The target is a HEPN domain-containing protein from Bacteroidota.

Target sequence: MRQQMDEESIQALVSYRMKRAKETLHEADILIKDNCYNAAVNRLYYACYYAVIALLVKNHITAQTHDGVKQMFGMHFVLTGKIDRRYSRFYSQLFNDRMSGDYDDFLFYDEDMLSELRPLSEEFITVIENII

Starting nanobody, numbered sequentially along its chain: EVQLVESGGGLVQAGGSLRLFCAASGFAVSTARMSWLRQAPGKRREWVALIKASGSTQYADSVKDRFTISRDNAKNTVSLQMNSLKPEDTAIYFCARGLYKGDPNDDENYLYWGQGTQVTVSS

Backbone model:
């Protein structure tokens, strides 16, 4: 039986996760500047992920895995129309790409993709922030 | 709020030229993958051209060497110069912002769409 957090603890965790989302965007900027594109994709995924789990905990929704987080996000915010389905498509693509920096020898990201992915990631985080 | 507004459509004689414009707001075209697509009456929407953040371009075979996509970062616009127009180029032309990868013919790979502008090429 999981222990239920009080509202003060939930708000602190929401604030922390949103701060991590923004810090992780900055980490991606450093990697992009250094031409570490596969690693930057990983950081951009985590930046978006931190925003999503802030949204989930704000709404008392639990998930234990990255797949579970994506599923709960889709079910509670995308299917209900609270977040436009276009951002679900974006998050799903990024979710699939999350391991390519360190794991998948056959996936290569370039400057064009990162120049496009970075502003999309910030936009995604902003969309989530506006509904927390 | 993101908006894409197309303009420059109209009626033109075969062999003529038109220039379409797409005004973007809410994001910088310089950081985006921007496409033109078109939909002829009774046909599926098809991709025509794209410009990547780097400025590199790609074209559908049917318009290669006749159409040129370009952008003006200062005005935040994308344009499509259409030369040697044919009756089969008659369509509604749409400006769209794409995702960071994916098949440009897959409608699911576009985040935002304009309303479209009509191009009619008479014989």
């Amino acid at each position: 039986m999981r222990q239920q957090m009080d509202e003060e603890s939930i708000q602190a965790l929401v604030s922390y996760r949103m701060k991590r989302a923004k810090e992780t965007l900055h980490e991606a900027d450093i990697l992009i500047k250094d031409n570490c594109y596969n690693a930057a994709v990983n950081r951009l995924y985590y930046a978006c992920y931190y925003a999503v789990i802030a949204l989930l905990v704000k709404n008392h929704i639990t998930a234990q895995t990255h797949d579970g987080v994506k599923q709960m996000f889709g079910m509670h915010f995308v299917l209900t129309g609270k977040i436009d389905r276009r951002y679900s498509r974006f998050y799903s693509q990024l979710f699939n790409d999350r391991m390519s920096g360190d794991y998948d020898d056959f996936l290569f990201y370039d400057e064009d993709m990162l120049s496009e992915l970075r502003p999309l990631s910030e936009e995604f985080i902003t969309v989530i922030e506006n509904i927390i | 709020e993101v908006q894409l507004v197309e303009s420059g459509g109209g009626l033109v004689q075969a062999g003529g030229s038109l220039r379409l414009f797409c005004a973007a707001s809410g994001f910088a075209v310089s950081t985006a993958r921007m496409s033109w697509l078109r939909q002829a009456p009774g046909k599926r929407r098809e991709w025509v051209a794209l410009i990547k953040a780097s400025g590199s371009t790609q074209y559908a075979d049917s318009v290669k060497d006749r159409f040129t996509i370009s952008r003006d970062n200062a005005k935040n616009t994308v344009s499509l110069q259409m030369n040697s127009l044919k009756p089969e180029d008659t369509a509604i032309y749409f400006c769209a912002r794409g995702l960071y990868k994916g098949d440009p013919n897959d409608d699911e790979n576009y985040l935002y769409w304009g309303q479209g502008t009509q191009v009619t090429v008479s014989s």

Every structure and binding outcome here comes from computation, and none has been measured.

Q: The binder's A53, in CDR2, touches target E116 and hydrogen-bonds to it through the backbone. Its Y100, in CDR3, lies among target F90, Q93, M113, E116, L117 and L120, hydrogen-bonding to D97 and the backbone of Q93 and L94. Is A53S+Y100F deleterious to binding?

A: No, it is predicted to be neutral. F100 keeps the packing but loses the hydrogen bonds, while S53 adds bonds to target D112, S115 and E116. The gain may offset the loss. The starting design remains the running best.

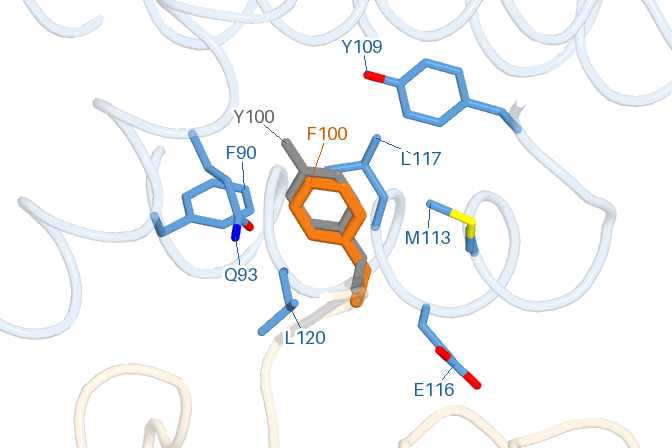
Y100F, with the old side chain gray, the new one orange, and target residues including F90, Q93 and L117 blue. Here and below, any dashes link polar atoms that lie close in one sampled model; the description keeps to bonds found in a majority of the models.

Q: The binder's R33, in CDR1, forms a salt bridge with target E116, and its S54, in CDR2, hydrogen-bonds to target D112. What's the effect of R33N+S54Y on binding?

A: Negative, and strongly so in the prediction. The mutant cannot be placed reliably on the target. Losing a positive charge beside acidic residues could be responsible, as could crowding by the tyrosine.

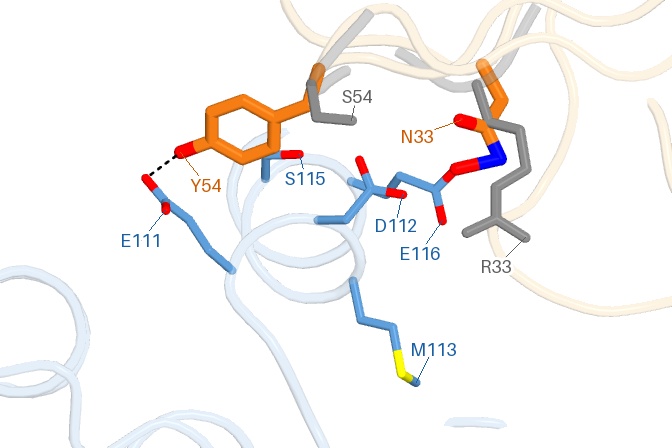
R33N+S54Y with target E111, D112, S115 and E116.

Q: In CDR3, the binder's L111 rests against target R86 and makes a backbone hydrogen bond to it. What outcome should we expect from L111K relative to the running best?

A: Binding is expected to be much impaired. No dependable structure emerges, but lysine puts a positive charge where leucine lay against an arginine, so repulsion is a plausible cause.

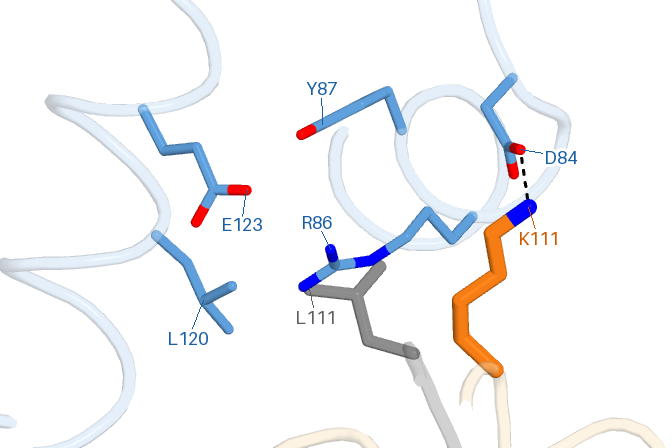
L111K with target R86, Y87 and L120.

Q: Next along CDR3, the binder's Y112 leans on target R86 and hydrogen-bonds to target Y87. Would the Y112L mutant be expected to bind less well than the running best?

A: No; better binding is predicted, and this mutant becomes the running best. L112 only grazes target R86, so its own contacts don't explain the gain. Elsewhere, binder V2, T31 and L111 pick up target R86, P119 and L120, respectively, while some contacts go, including the salt bridge from binder D106 to target R89. The smaller side chain may let the nanobody settle differently.

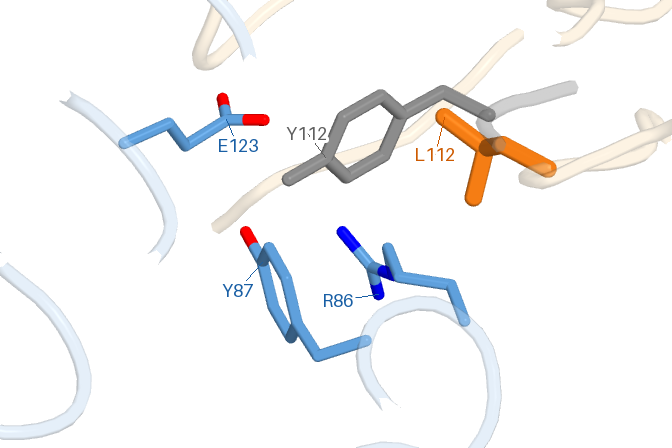
Y112L with target R86, Y87 and E123.

Q: The binder's K52, in CDR2, now forms a salt bridge with target D112, while its Y100 bonds to target D97 and the L94 backbone. Is K52N+Y100L deleterious to binding?

A: Yes, it is predicted to be severely deleterious. The mutant has no trustworthy placement. It gives up a charge, an aromatic ring and a hydroxyl together, so we cannot tell which loss matters most.

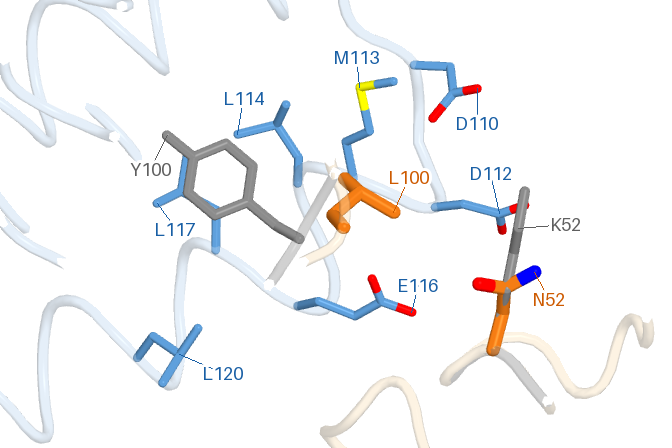
K52N+Y100L laid onto the earlier design's pose, with target D112, M113, E116 and L117.

Q: Besides making those hydrogen bonds, the binder's Y100 fits against target F90, Q93, D97, M113, E116 and L117. What's the effect of Y100F alone?

A: Negative, by the prediction. The ring still meets target F90, Q93 and L117, but the hydrogen bonds and the other packing are gone. The hydroxyl probably helps seat the ring. S53 may have masked this cost earlier, although that mutant also differed at binder position 112.

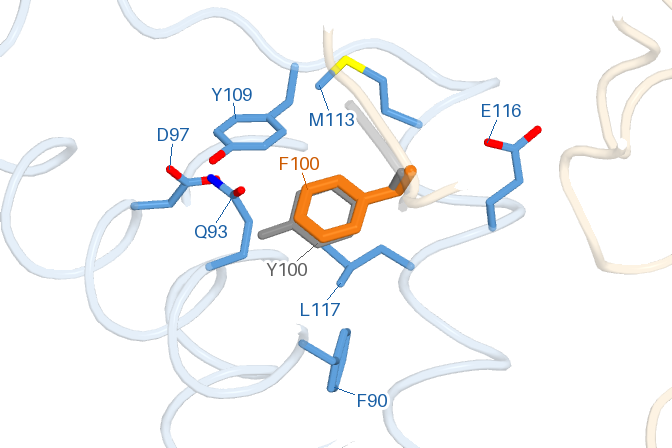
Y100F with target F90, Q93, D97 and L117.

Q: The binder's Y100 bonds to target D97 amid largely hydrophobic neighbours, and its L112 just brushes target R86. How should we expect Y100K+L112Y to compare with the running best?

A: Binding is predicted to be far weaker, and the complex is too uncertain to read contacts from. Lysine could in principle pair with target D97, but it is probably a poor substitute for a flat ring. The other swap also undoes an earlier gain, so both may contribute.

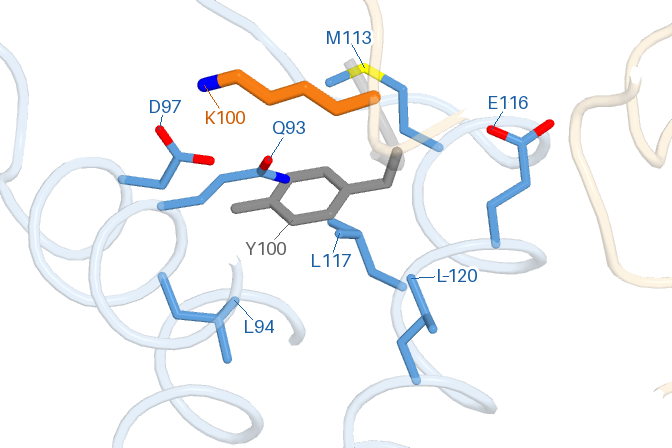
Y100K with target Q93, L94, D97 and M113.

Q: In CDR1, the binder's T31 touches target P119, and in CDR2 its S54 hydrogen-bonds to target D112. Would T31D+S54T be expected to bind less well than the running best?

A: No; better binding is expected, and both swaps join Y112L in the running best. D31 stays against target P119. T54 keeps the hydrogen bond and adds packing with target E111 and D112, while binder A53 reaches target S115. Threonine's extra methyl group may tighten the fit, though the aspartate could contribute too.

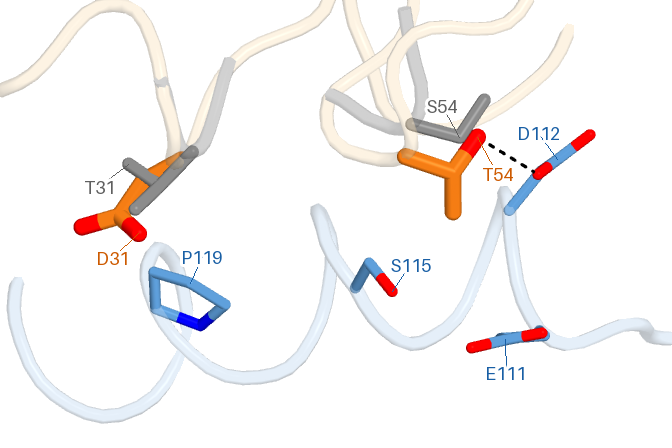
T31D+S54T with target E111, D112, S115 and P119.

Q: The binder's R97, in CDR3, lies against target L120 and forms a salt bridge with target E123. Its Y100 sits by target F90 and L117. Is R97V+Y100I deleterious to binding?

A: Yes, the modelled loss is large. No credible binding arrangement is found. These branched hydrocarbons can supply neither the salt bridge nor the tyrosine's hydrogen bonds, and either deficit might account for the result.

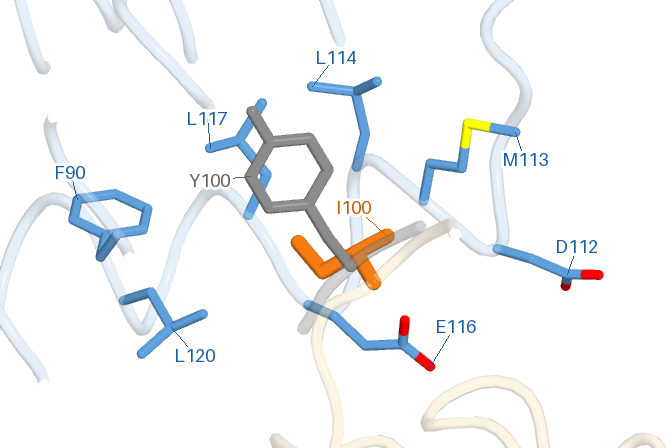
Y100I laid onto the earlier design's pose, with target F90, M113, L117 and L120.

Q: The binder's Y100 contacts target F90, Q93, M113, E116 and L117, bonding to D97 and the nearby backbone. What's the effect of Y100L by itself?

A: Negative, with a large predicted drop. L100 retains only target M113 and L117. Binder V2, R97 and L99 also lose packing, although binder L111 regains a backbone bond to target R86. Hydrophobicity alone seems insufficient for a site that suits a broad ring with a polar tip.

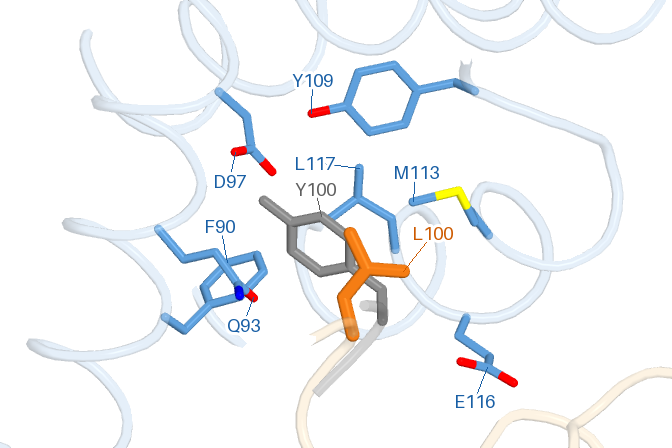
Y100L with target F90, D97, M113 and L117.

Q: The binder's K52 pairs with target D112, while its N105, in CDR3, has no lasting contact with the target. What is the expected outcome of K52R+N105D relative to the running best?

A: Binding is predicted to improve, and both swaps are carried forward. R52 touches target D112 and E116, and its salt bridge moves to E116, which loses its bridge to binder R33. D105 still has no steady partner. Arginine's longer reach may suit this acidic patch, but an indirect effect of D105 cannot be excluded.

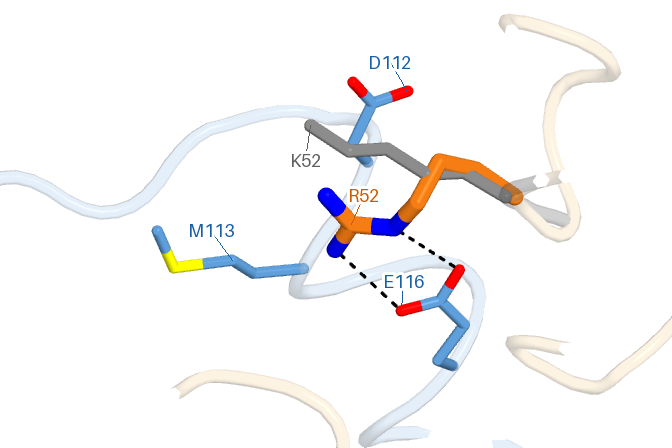
K52R with target D112, M113 and E116.

Q: The binder's T54 nestles against target E111 and D112, hydrogen-bonding to the latter, and its L112 skims target R86. Would T54S+L112Y, which restores two starting residues, be expected to bind less well than the running best?

A: Yes, weaker binding is predicted. S54 bonds to target D112, and binder Y112, E108 and N109 recover polar contacts with target Y87, R85 and Q93, respectively. Binder Y100 regains target L120, but packing is lost at binder positions 2, 52, 53 and 54. That close fit appears to be worth more than the recovered contacts.

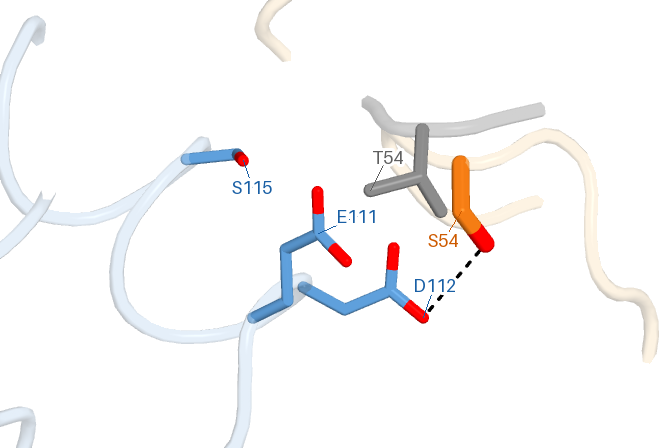
T54S with target E111, D112 and S115.

Q: The binder's T54 and Y100 hydrogen-bond to target D112 and D97, respectively. Is T54N+Y100E deleterious to binding?

A: Yes, heavily so in the computation, which settles on no reliable complex. Glutamate would bring a negative charge near target D97 and E116 while removing the ring, a likely mismatch. The share due to N54 is unknown.

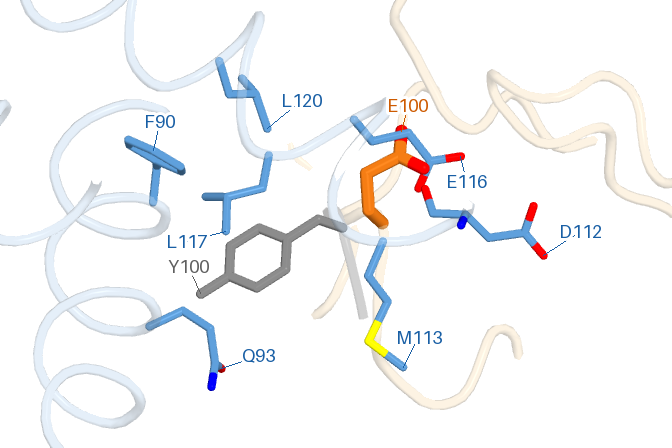
Y100E laid onto the earlier design's pose, with target F90, Q93, E116 and L117.

Q: The binder's R33 still touches target E116. Its K101, in CDR3, lies along target Q93 and forms a salt bridge with target D97. What's the effect of R33N+K101Q?

A: Negative, by a wide predicted margin. N33 still meets target E116, but Q101 shifts to target M113 and the salt bridge disappears. Binder R52, Y100 and L111 lose contacts as well. Removing positive charges opposite an acidic surface is a probable cause, though neither swap is tested alone.

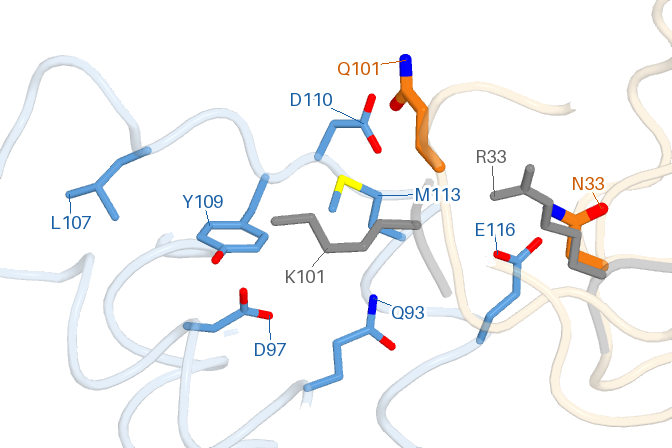
R33N+K101Q with target Q93, D97, M113 and E116.

Q: The binder's R33 and R52 both touch target E116, with R52 supplying the salt bridge and also meeting target D112. What should we expect from R33I+R52Y relative to the running best?

A: Binding is expected to be greatly impaired. The mutant's position is too doubtful to show new contacts, but uncharged, bulky side chains are presumably poor partners for these carboxylates.

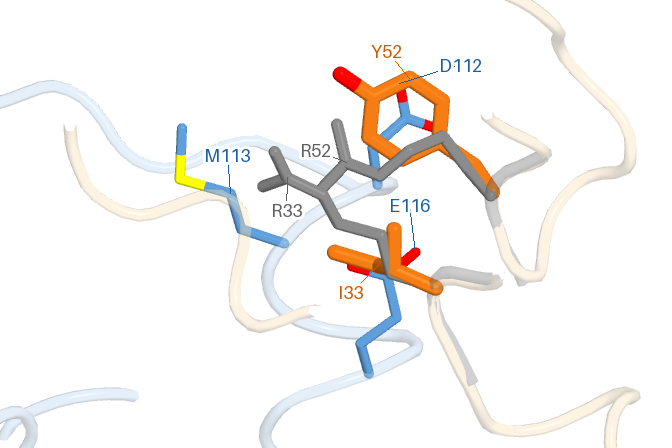
R33I+R52Y laid onto the earlier design's pose, with target D112, M113 and E116.

The best design overall carries T31D+K52R+S54T+N105D+Y112L. It is predicted to bind far better than the start, and its interface is modelled with confidence.

Final sequence: EVQLVESGGGLVQAGGSLRLFCAASGFAVSDARMSWLRQAPGKRREWVALIRATGSTQYADSVKDRFTISRDNAKNTVSLQMNSLKPEDTAIYFCARGLYKGDPDDDENYLLWGQGTQVTVSS

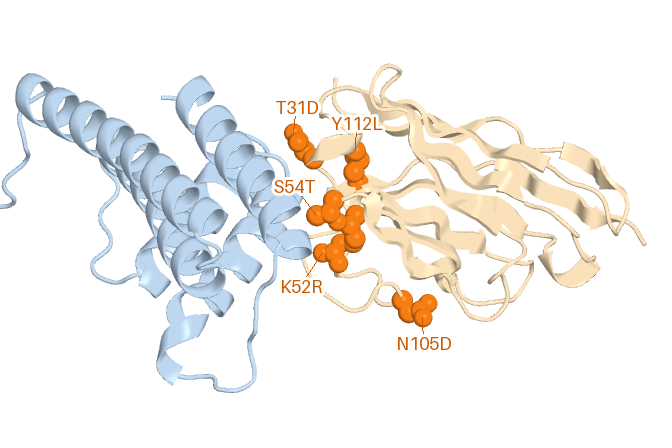
The whole final complex, with the target pale blue, the binder pale orange, and the side chains that differ from the start as orange spheres.

What, then, does this target want from a binder? The predictions favor tyrosine at binder position 100, with its ring against target F90, Q93 and L117 and its hydroxyl bonded to target D97 and the helix backbone. They favor positive side chains facing the target's acids: binder R33 and R52 at target E116, binder K101 at target D97, and binder R97 at target E123, although that evidence comes from paired swaps. Near target R86 they favor leucine at binder positions 111 and 112. Threonine at 54 and arginine at 52 are favored too, each in company with an aspartate, at 31 and 105 respectively, whose own role is unresolved.

The predictions argue against aliphatic or charged residues at binder position 100, where even phenylalanine alone carries a cost. They also disfavor lysine at 111, a return to tyrosine at 112, and stripping away the positive charges that face the target's acidic residues.